Antibody variants against a TPR repeat protein from Orientia tsutsugamushi

How does an antibody cover a greasy surface that has charges scattered around it? That is the problem posed by our target, a TPR repeat family protein from Orientia tsutsugamushi. Its helices present aliphatic and aromatic side chains, which favor burial, alongside carboxylates, which need water or a polar partner.

Here is the target sequence: MAVAYYAKGISLCELWQHQKAIKHYGAAIQYNPNDADFYISKGISLYELGQHQEAIDLFRNWLR

And here is the starting antibody Fv: VH: QVQLQQSGPRLVRPSQTLSLTCAISGDSVTSSGARWNWIRQSPSRGLEWLGYTRYRSSWSNDYAVSVKSRITVNPDTSRNQFTLQLNSVTPEDTALYYCARGIHDFFFGYWGQGTLVTVSS VL: QSALTQPASVSGSPGQSITISCTGTSSDIGGFDSVSWYQQHPDKAPKVLLYYVILRASGVSSRFSGSKSGNTASLTISGLQAEDQADYHCSSLAGPNTYVFGGGTKLTVL

Computed backbone of the complex, before any changes:
Amino acid sequence: MAVAYYAKGISLCELWQHQKAIKHYGAAIQYNPNDADFYISKGISLYELGQHQEAIDLFRNWLR
Amino acid sequence: QVQLQQSGPRLVRPSQTLSLTCAISGDSVTSSGARWNWIRQSPSRGLEWLGYTRYRSSWSNDYAVSVKSRITVNPDTSRNQFTLQLNSVTPEDTALYYCARGIHDFFFGYWGQGTLVTVSS
Amino acid sequence: QSALTQPASVSGSPGQSITISCTGTSSDIGGFDSVSWYQQHPDKAPKVLLYYVILRASGVSSRFSGSKSGNTASLTISGLQAEDQADYHCSSLAGPNTYVFGGGTKLTVL
Repeated sequence: MAVAYYAKGISLCELWQHQKAIKHYGAAIQYNPNDADFYISKGISLYELGQHQEAIDLFRNWLR
Repeated sequence: QVQLQQSGPRLVRPSQTLSLTCAISGDSVTSSGARWNWIRQSPSRGLEWLGYTRYRSSWSNDYAVSVKSRITVNPDTSRNQFTLQLNSVTPEDTALYYCARGIHDFFFGYWGQGTLVTVSS
Repeated sequence: QSALTQPASVSGSPGQSITISCTGTSSDIGGFDSVSWYQQHPDKAPKVLLYYVILRASGVSSRFSGSKSGNTASLTISGLQAEDQADYHCSSLAGPNTYVFGGGTKLTVL
């Protein structure tokens, strides 16, 4: 379920495991692509990894 | 869609306790990643964050230093809401009070409609 | 007295770009990347525009952009429009679990 993947992503983010968090947020998005929180949280982890342009582009892709 | 609906009295006398309630729809007060905040706004101080409650295995709170000795933010899982209690109020506590849902540590994406609370004799 | 300093007002004409500054210290803006910006029209609750310095919230126009250098964060609005006339607030973490706001900036569109 999307919520379970998201909860795991949050826990990984709090442990500073941003690359793993992004994978879990991606799974949550596959199950529910309309929850803005998943994209917000993924954007934060991408930013922390230095992937700023990809983080900026997340909502552009979501809005398509 | 997350929505926050506020309720509570609009007039409180000095030295009494200000109590406000924020009802949540479209999300759970126990939702992962969420922080349930109170923020107030006055002409003299602008927006001022007061504190939050959040659930991670158990409930925890953090409060602004300016109100820490007087504030409590409590969840109510059975009614899917959270409350503000601010003790020993003075006219300086007169403000427009908002509840807000934060994600992580910094992002207030959903706000209640606001409740103007006047502290006066 | 707000913890973060913003200009009290700024103005611009339709089509121009304007920038609103938000200055703090090494204990807030300088120490954290959790800078957010909110737009507030009269009698309305604030609406988030940007978070984490540069990231736009859902549905926010690319005319809004953010940056940070040292202890100062900036919001830039390009292609200024009449509906951009509002109050703008910045915020930041000021510790692991504490938040502060700027004093707010009134934007007038001439």

Every structure here is a model, and computation, not measurement, decides whether a substitution strengthens binding, weakens it or leaves it alone. Numbering runs sequentially along each chain, without an antibody numbering scheme.

At the start, heavy Arg54 and Arg56 form salt bridges with target Glu14, and heavy Arg101 pairs with target Asp37. The rest of CDR-H3 reaches target Ile10, Ile40 and Ile44, while CDR-L2 lies around target Tyr47 and Ile56. We compare each candidate with the best design so far, which we call the template.

1. We begin with heavy Gly33 to Tyr, in CDR-H1, and the candidate is predicted to bind worse. The glycine only grazes target Ile10, and the tyrosine variant cannot be placed reliably. There may be too little room for a ring, or the loop may need glycine's flexibility.

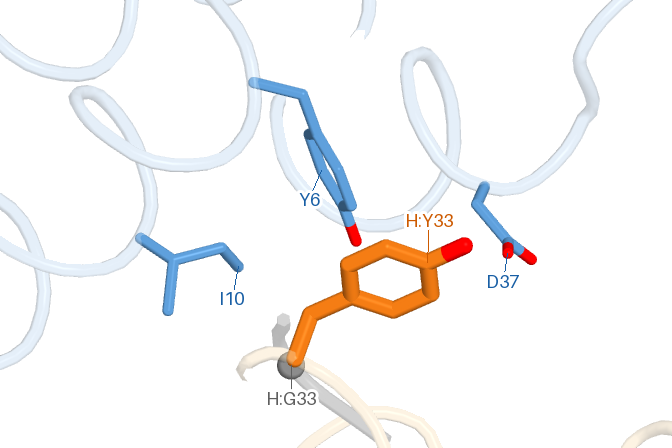
Heavy Gly33 to Tyr is overlaid on the template's pose near target Tyr6, Ile10 and Asp37, with the old side chain gray, the new one orange and target residues blue. In every panel, a dashed line is a polar contact in that particular model; the text follows the consensus of the predictions, so the two can differ.

2. Pairing light Tyr52 to Ile with light Ser58 to Phe, both in CDR-L2, leaves predicted binding essentially unchanged. Isoleucine still lies against target Ile44 and Tyr47 but loses the contact and hydrogen bond with Glu48. Phenylalanine settles onto target Trp62 and Leu63, which serine hardly reaches. A loss and a gain may cancel, and we keep neither substitution.

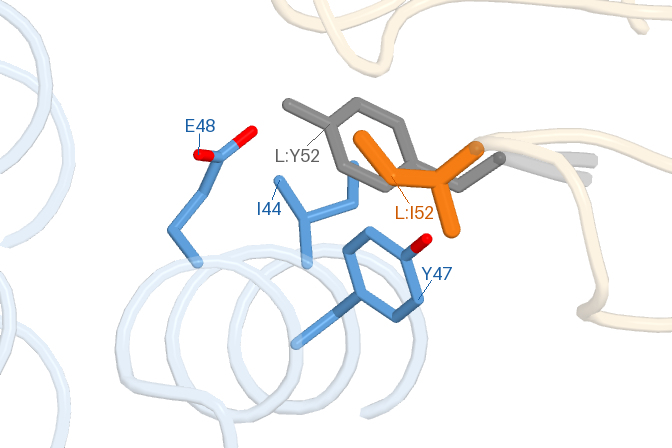
Light Tyr52 to Ile is shown with target Ile44, Tyr47 and Glu48.

3. With light Leu55 to Asn, also in CDR-L2, the modelled interface deteriorates. Leucine rests on target Gly43, Ala55 and Ile56, whereas the asparagine variant finds no dependable fit. This nonpolar patch presumably offers an amide little in return for the water it sheds.

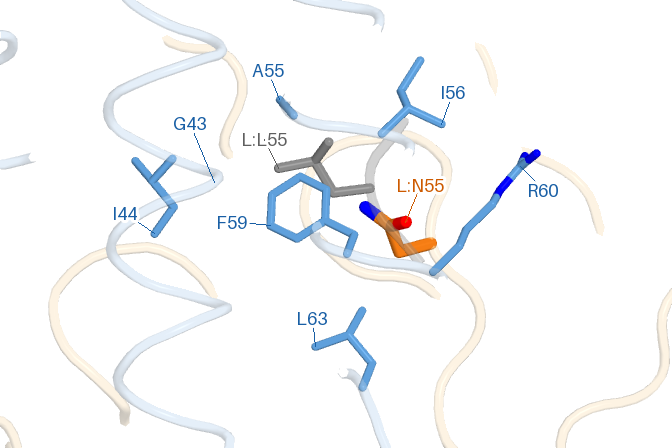
Light Leu55 to Asn appears among target Gly43, Ile44, Ala55, Ile56 and Phe59.

4. Heavy Ser32 to Val, in CDR-H1, is predicted to bind better. Serine touches target Ala7; valine holds that contact and adds Tyr6. A small branched hydrocarbon probably covers this nonpolar stretch of helix better than a hydroxyl does. This candidate becomes the template.

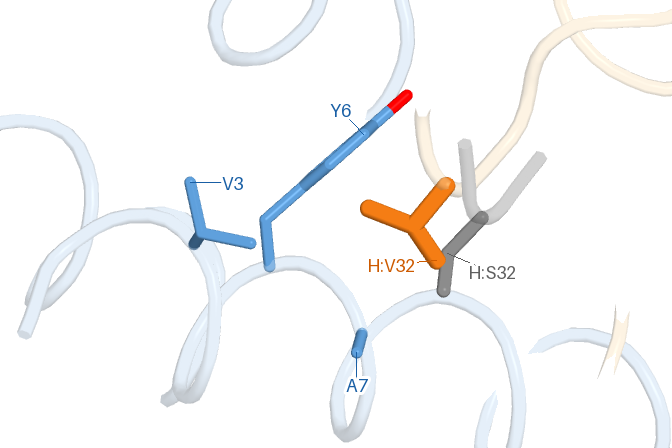
Heavy Ser32 to Val is shown beside target Val3, Tyr6 and Ala7.

5. In CDR-H3 we take heavy Phe107 to Val, and predicted binding is reduced. Both side chains touch target Ile40, but heavy Phe106 now loses target Ile44, and heavy Val32 loses target Tyr6. Light Asp33 also moves away from the like charge of target Glu48, evidently without compensating. The ring may help hold its neighbors against the target.

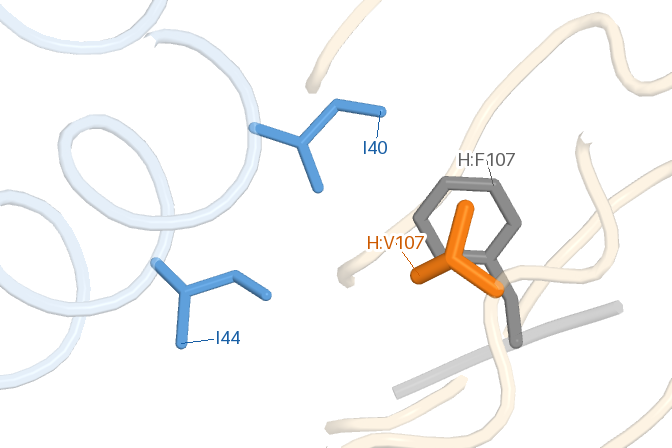
Heavy Phe107 to Val is drawn with target Ile40 and Ile44.

6. Light Leu55 to Trp gives a candidate predicted to bind worse. In this template, leucine contacts target Ile44, Ala55 and Ile56. Tryptophan trades the first of these for target Tyr47 and Phe59, but light Val53 loses target Tyr47, and light Ile54 loses target His52 and Ile56. The bulky indole seems to gain its contacts at the rest of the loop's expense.

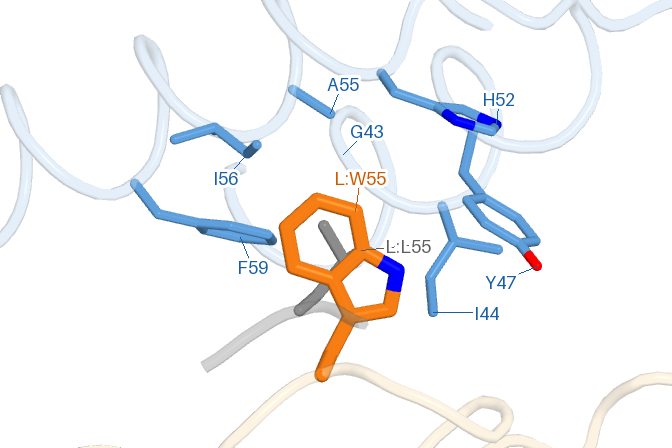
Light Leu55 to Trp appears with target Ile44, Tyr47, His52, Ala55, Ile56 and Phe59.

7. For light Leu55 to Arg, predicted binding is greatly reduced. Leucine's fit against target Ile44, Ala55 and Ile56 gives way to an uncertain arrangement. The likely cost is pushing a long, charged side chain into a hydrocarbon patch.

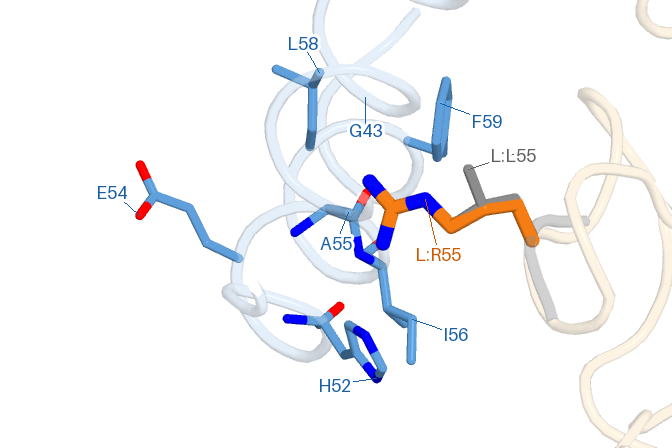
Light Leu55 to Arg is overlaid on the template's pose near target Gly43, Ala55, Ile56 and Phe59.

8. Light Leu55 to Asn comes up again, now alongside heavy Val32, and the modelled interface deteriorates sharply. The same leucine contacts are given up, and no trustworthy structure emerges. Asparagine is close to leucine in size, so polarity is the more plausible culprit.

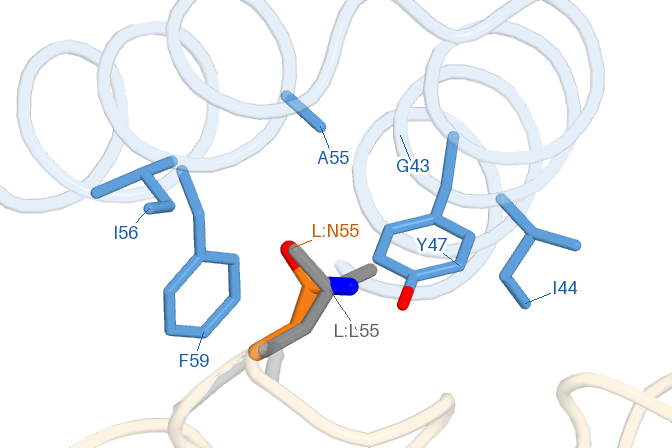
Light Leu55 to Asn is drawn with target Ile44, Tyr47, Ala55 and Ile56.

9. Heavy Phe106 to Tyr, in CDR-H3, comes with light Leu55 to Phe, and the modelled interface improves. Tyrosine keeps the old contacts with target Ser41 and Ile44. Light Phe55 retains target Ala55 and exchanges Ile44 and Ile56 for Tyr47. Elsewhere, heavy Val32, light Val53 and light Ile54 slip from target Tyr6, Tyr47 and His52, respectively. Contact between aromatic rings, with less bulk than tryptophan, may help, but we cannot credit either substitution alone. Both enter the template.

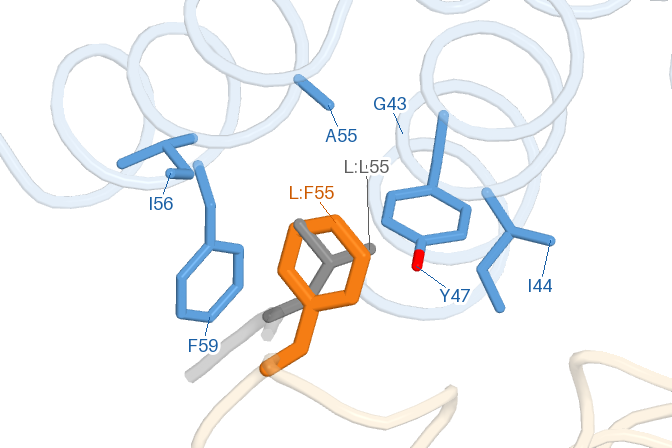
Light Leu55 to Phe is shown among target Ile44, Tyr47, Ala55, Ile56 and Phe59.

10. Heavy Ser31 to Arg, in CDR-H1, leaves predicted binding about where it is. Serine has no consistent partner, while arginine forms salt bridges with target Asp35 and Asp37, and heavy Val32 regains target Tyr6. Perhaps the new ion pairs only repay the cost of shedding water and ordering a flexible side chain. The template keeps serine.

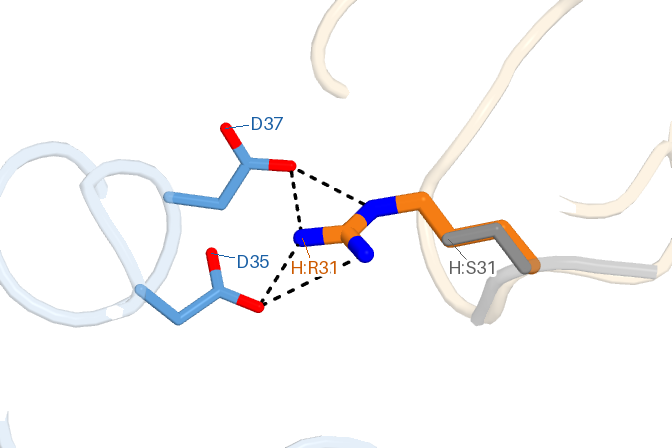
Heavy Ser31 to Arg appears beside target Asp35 and Asp37.

11. With light Val53 to Tyr, in CDR-L2, the modelled interface is about as good as before. Valine merely brushes target Tyr47; tyrosine lies against it and makes a hydrogen bond. However, light Asp33 loses that same residue and heavy Val32 loses target Val3, which may offset the gain. We leave the template alone.

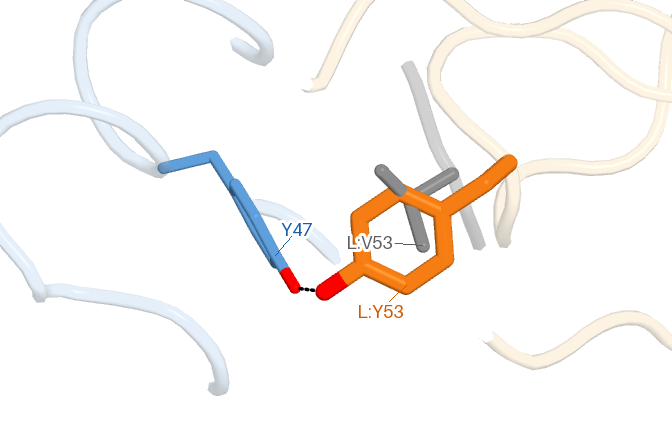
Light Val53 to Tyr is drawn with target Tyr47.

12. Next door, light Ile54 to Trp is predicted to bind worse. Tryptophan preserves isoleucine's contact with target Tyr47 and adds Ile56, but across the interface heavy His104 loses its hydrogen bond to target Glu14. The larger ring may shift how the whole antibody sits.

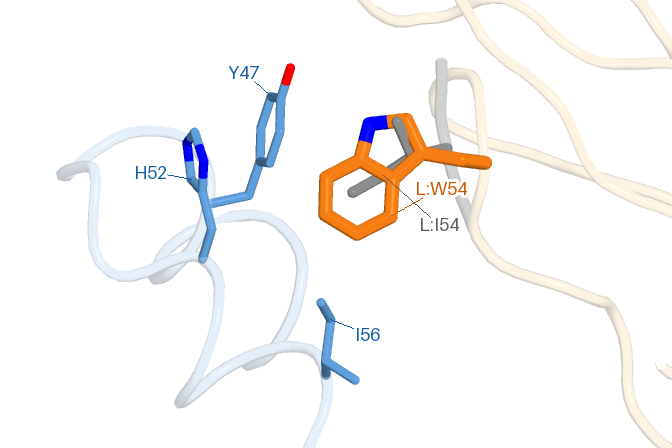
Light Ile54 to Trp is shown with target Tyr47, His52 and Ile56.

13. Combining light Tyr52 to Arg with light Val53 to Ile greatly reduces predicted binding. In the template, the tyrosine spans target Ile44, Tyr47 and Glu48, hydrogen bonding to the last, while the valine makes little contact. Neither replacement can be positioned with confidence. Losing the ring may matter more than offering the glutamate a positive charge, though the two substitutions are not separated.

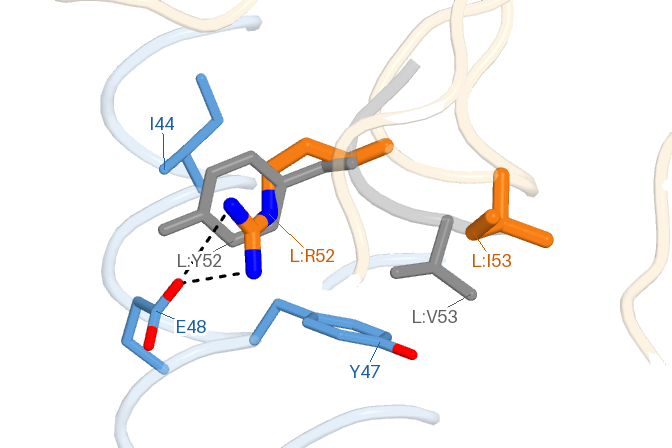
Light Tyr52 to Arg and light Val53 to Ile appear with target Ile44, Tyr47 and Glu48.

14. A candidate carrying heavy Gly33 to Pro and heavy Tyr106 to Arg is predicted to bind far worse. Beforehand, the glycine skims target Tyr6 and the tyrosine covers target Ser41 and Ile44; afterwards, the arrangement is unresolved. Proline could strain CDR-H1, arginine could put charge against hydrocarbon, or both.

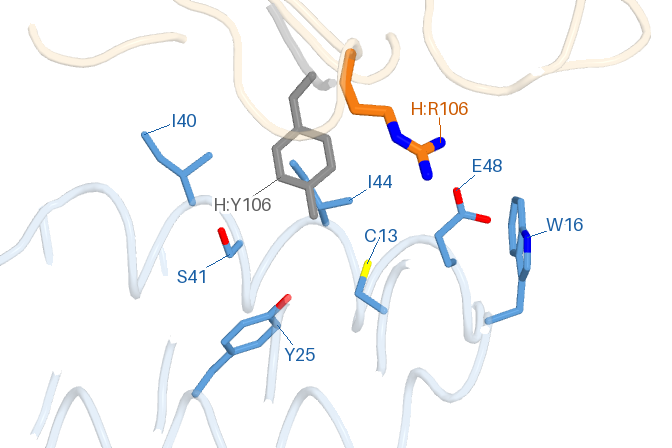
Heavy Tyr106 to Arg is drawn among target Ile40, Ser41, Ile44 and Glu48.

15. With light Asp33 to Tyr, in CDR-L1, and light Ile54 to Leu, the modelled interface deteriorates severely. Both original residues touch target Tyr47, and the aspartate sits close to target Glu48. The variant gives no reliable structure, so its contacts cannot explain the result. Added bulk or altered branching might disturb the fit around the target ring.

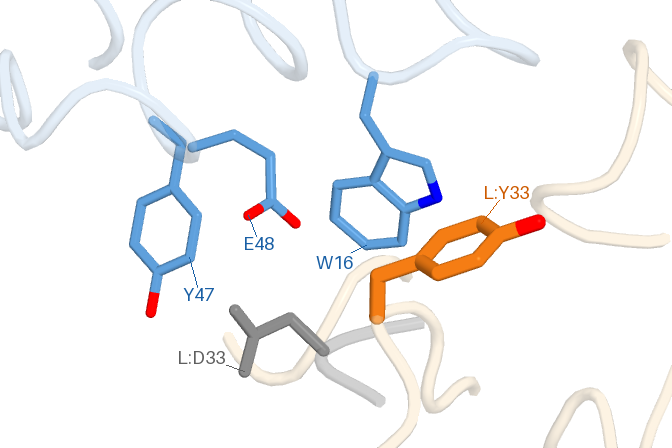
Light Asp33 to Tyr is shown near target Trp16, Tyr47 and Glu48.

16. In the framework, light Tyr51 to Leu leaves predicted binding roughly unchanged. Tyrosine contacts target Ile40 and Ile44, whereas leucine meets Phe59, and heavy Val32 recovers target Tyr6. This looks like an even exchange of nonpolar contacts, and the template retains tyrosine.

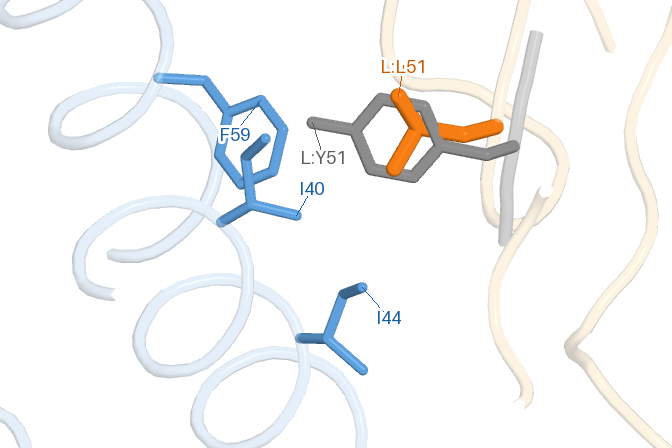
Light Tyr51 to Leu appears with target Ile40, Ile44 and Phe59.

17. For light Asp33 to Asn, predicted binding is improved. Aspartate leans on target Tyr47 with its negative charge near that of target Glu48. Asparagine keeps the ring contact and hydrogen bonds to the glutamate. A likely repulsion thus becomes an attraction with almost no change in shape, and we carry this substitution forward.

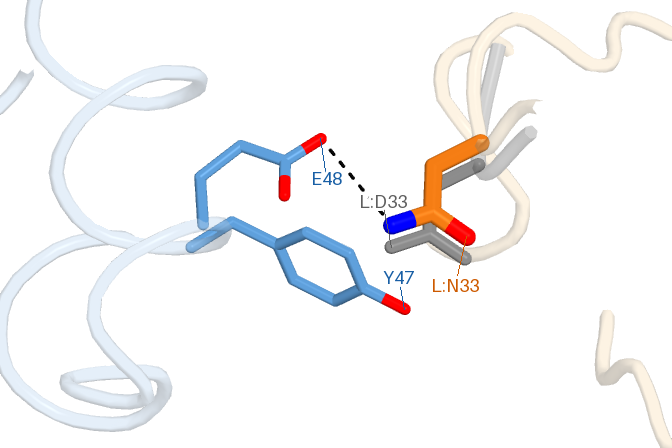
Light Asp33 to Asn is shown beside target Tyr47 and Glu48.

The highest-ranked design of the series combines heavy Ser32 to Val, heavy Phe106 to Tyr, light Leu55 to Phe and light Asp33 to Asn. It is predicted to bind far better than the start, although confidence in its modelled interface is only moderate.

Here is its sequence: VH: QVQLQQSGPRLVRPSQTLSLTCAISGDSVTSVGARWNWIRQSPSRGLEWLGYTRYRSSWSNDYAVSVKSRITVNPDTSRNQFTLQLNSVTPEDTALYYCARGIHDYFFGYWGQGTLVTVSS VL: QSALTQPASVSGSPGQSITISCTGTSSDIGGFNSVSWYQQHPDKAPKVLLYYVIFRASGVSSRFSGSKSGNTASLTISGLQAEDQADYHCSSLAGPNTYVFGGGTKLTVL

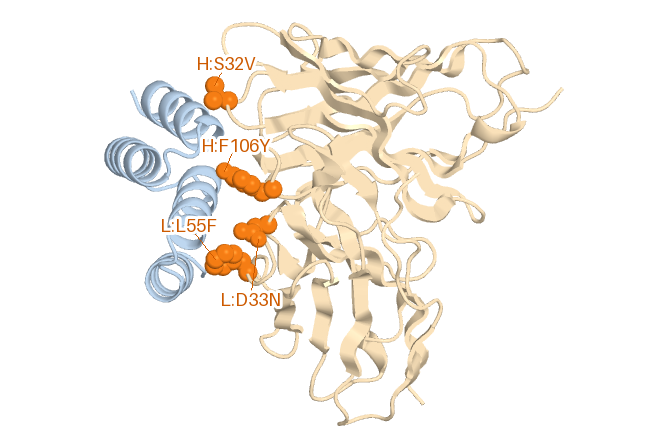
The whole final complex shows the target in pale blue and the antibody in pale orange, with side chains that differ from the start as orange spheres.

So what does this target want from a binder? The predictions favor nonpolar, largely aromatic cover over its helices. Heavy Tyr106 and Phe107, with light Tyr51 and Tyr52, cover the stretch from target Ile40 to Tyr47, although leucine is tolerated at light position 51. Light Phe55 meets target Tyr47, Ala55 and Phe59, and that position suits a hydrophobic side chain smaller than tryptophan. Near target Val3 and Ala7, a compact hydrophobe, heavy Val32, is preferred to serine.

At the acids, the predictions favor complementary partners: heavy Arg56 and His104 for target Glu14, heavy Arg101 for target Asp37, and the neutral donors light Asn33 and Tyr52 for target Glu48.

They argue against polar or charged residues at light position 55, tryptophan at light 54 or 55, tyrosine in place of heavy Gly33, and shrinking heavy Phe107 to valine. Arginine at light 52 or heavy 106 is also suspect, though each appears only in a pair. Above all, judge a new contact by what happens across the whole interface, because extra contacts often bring no gain in predicted binding.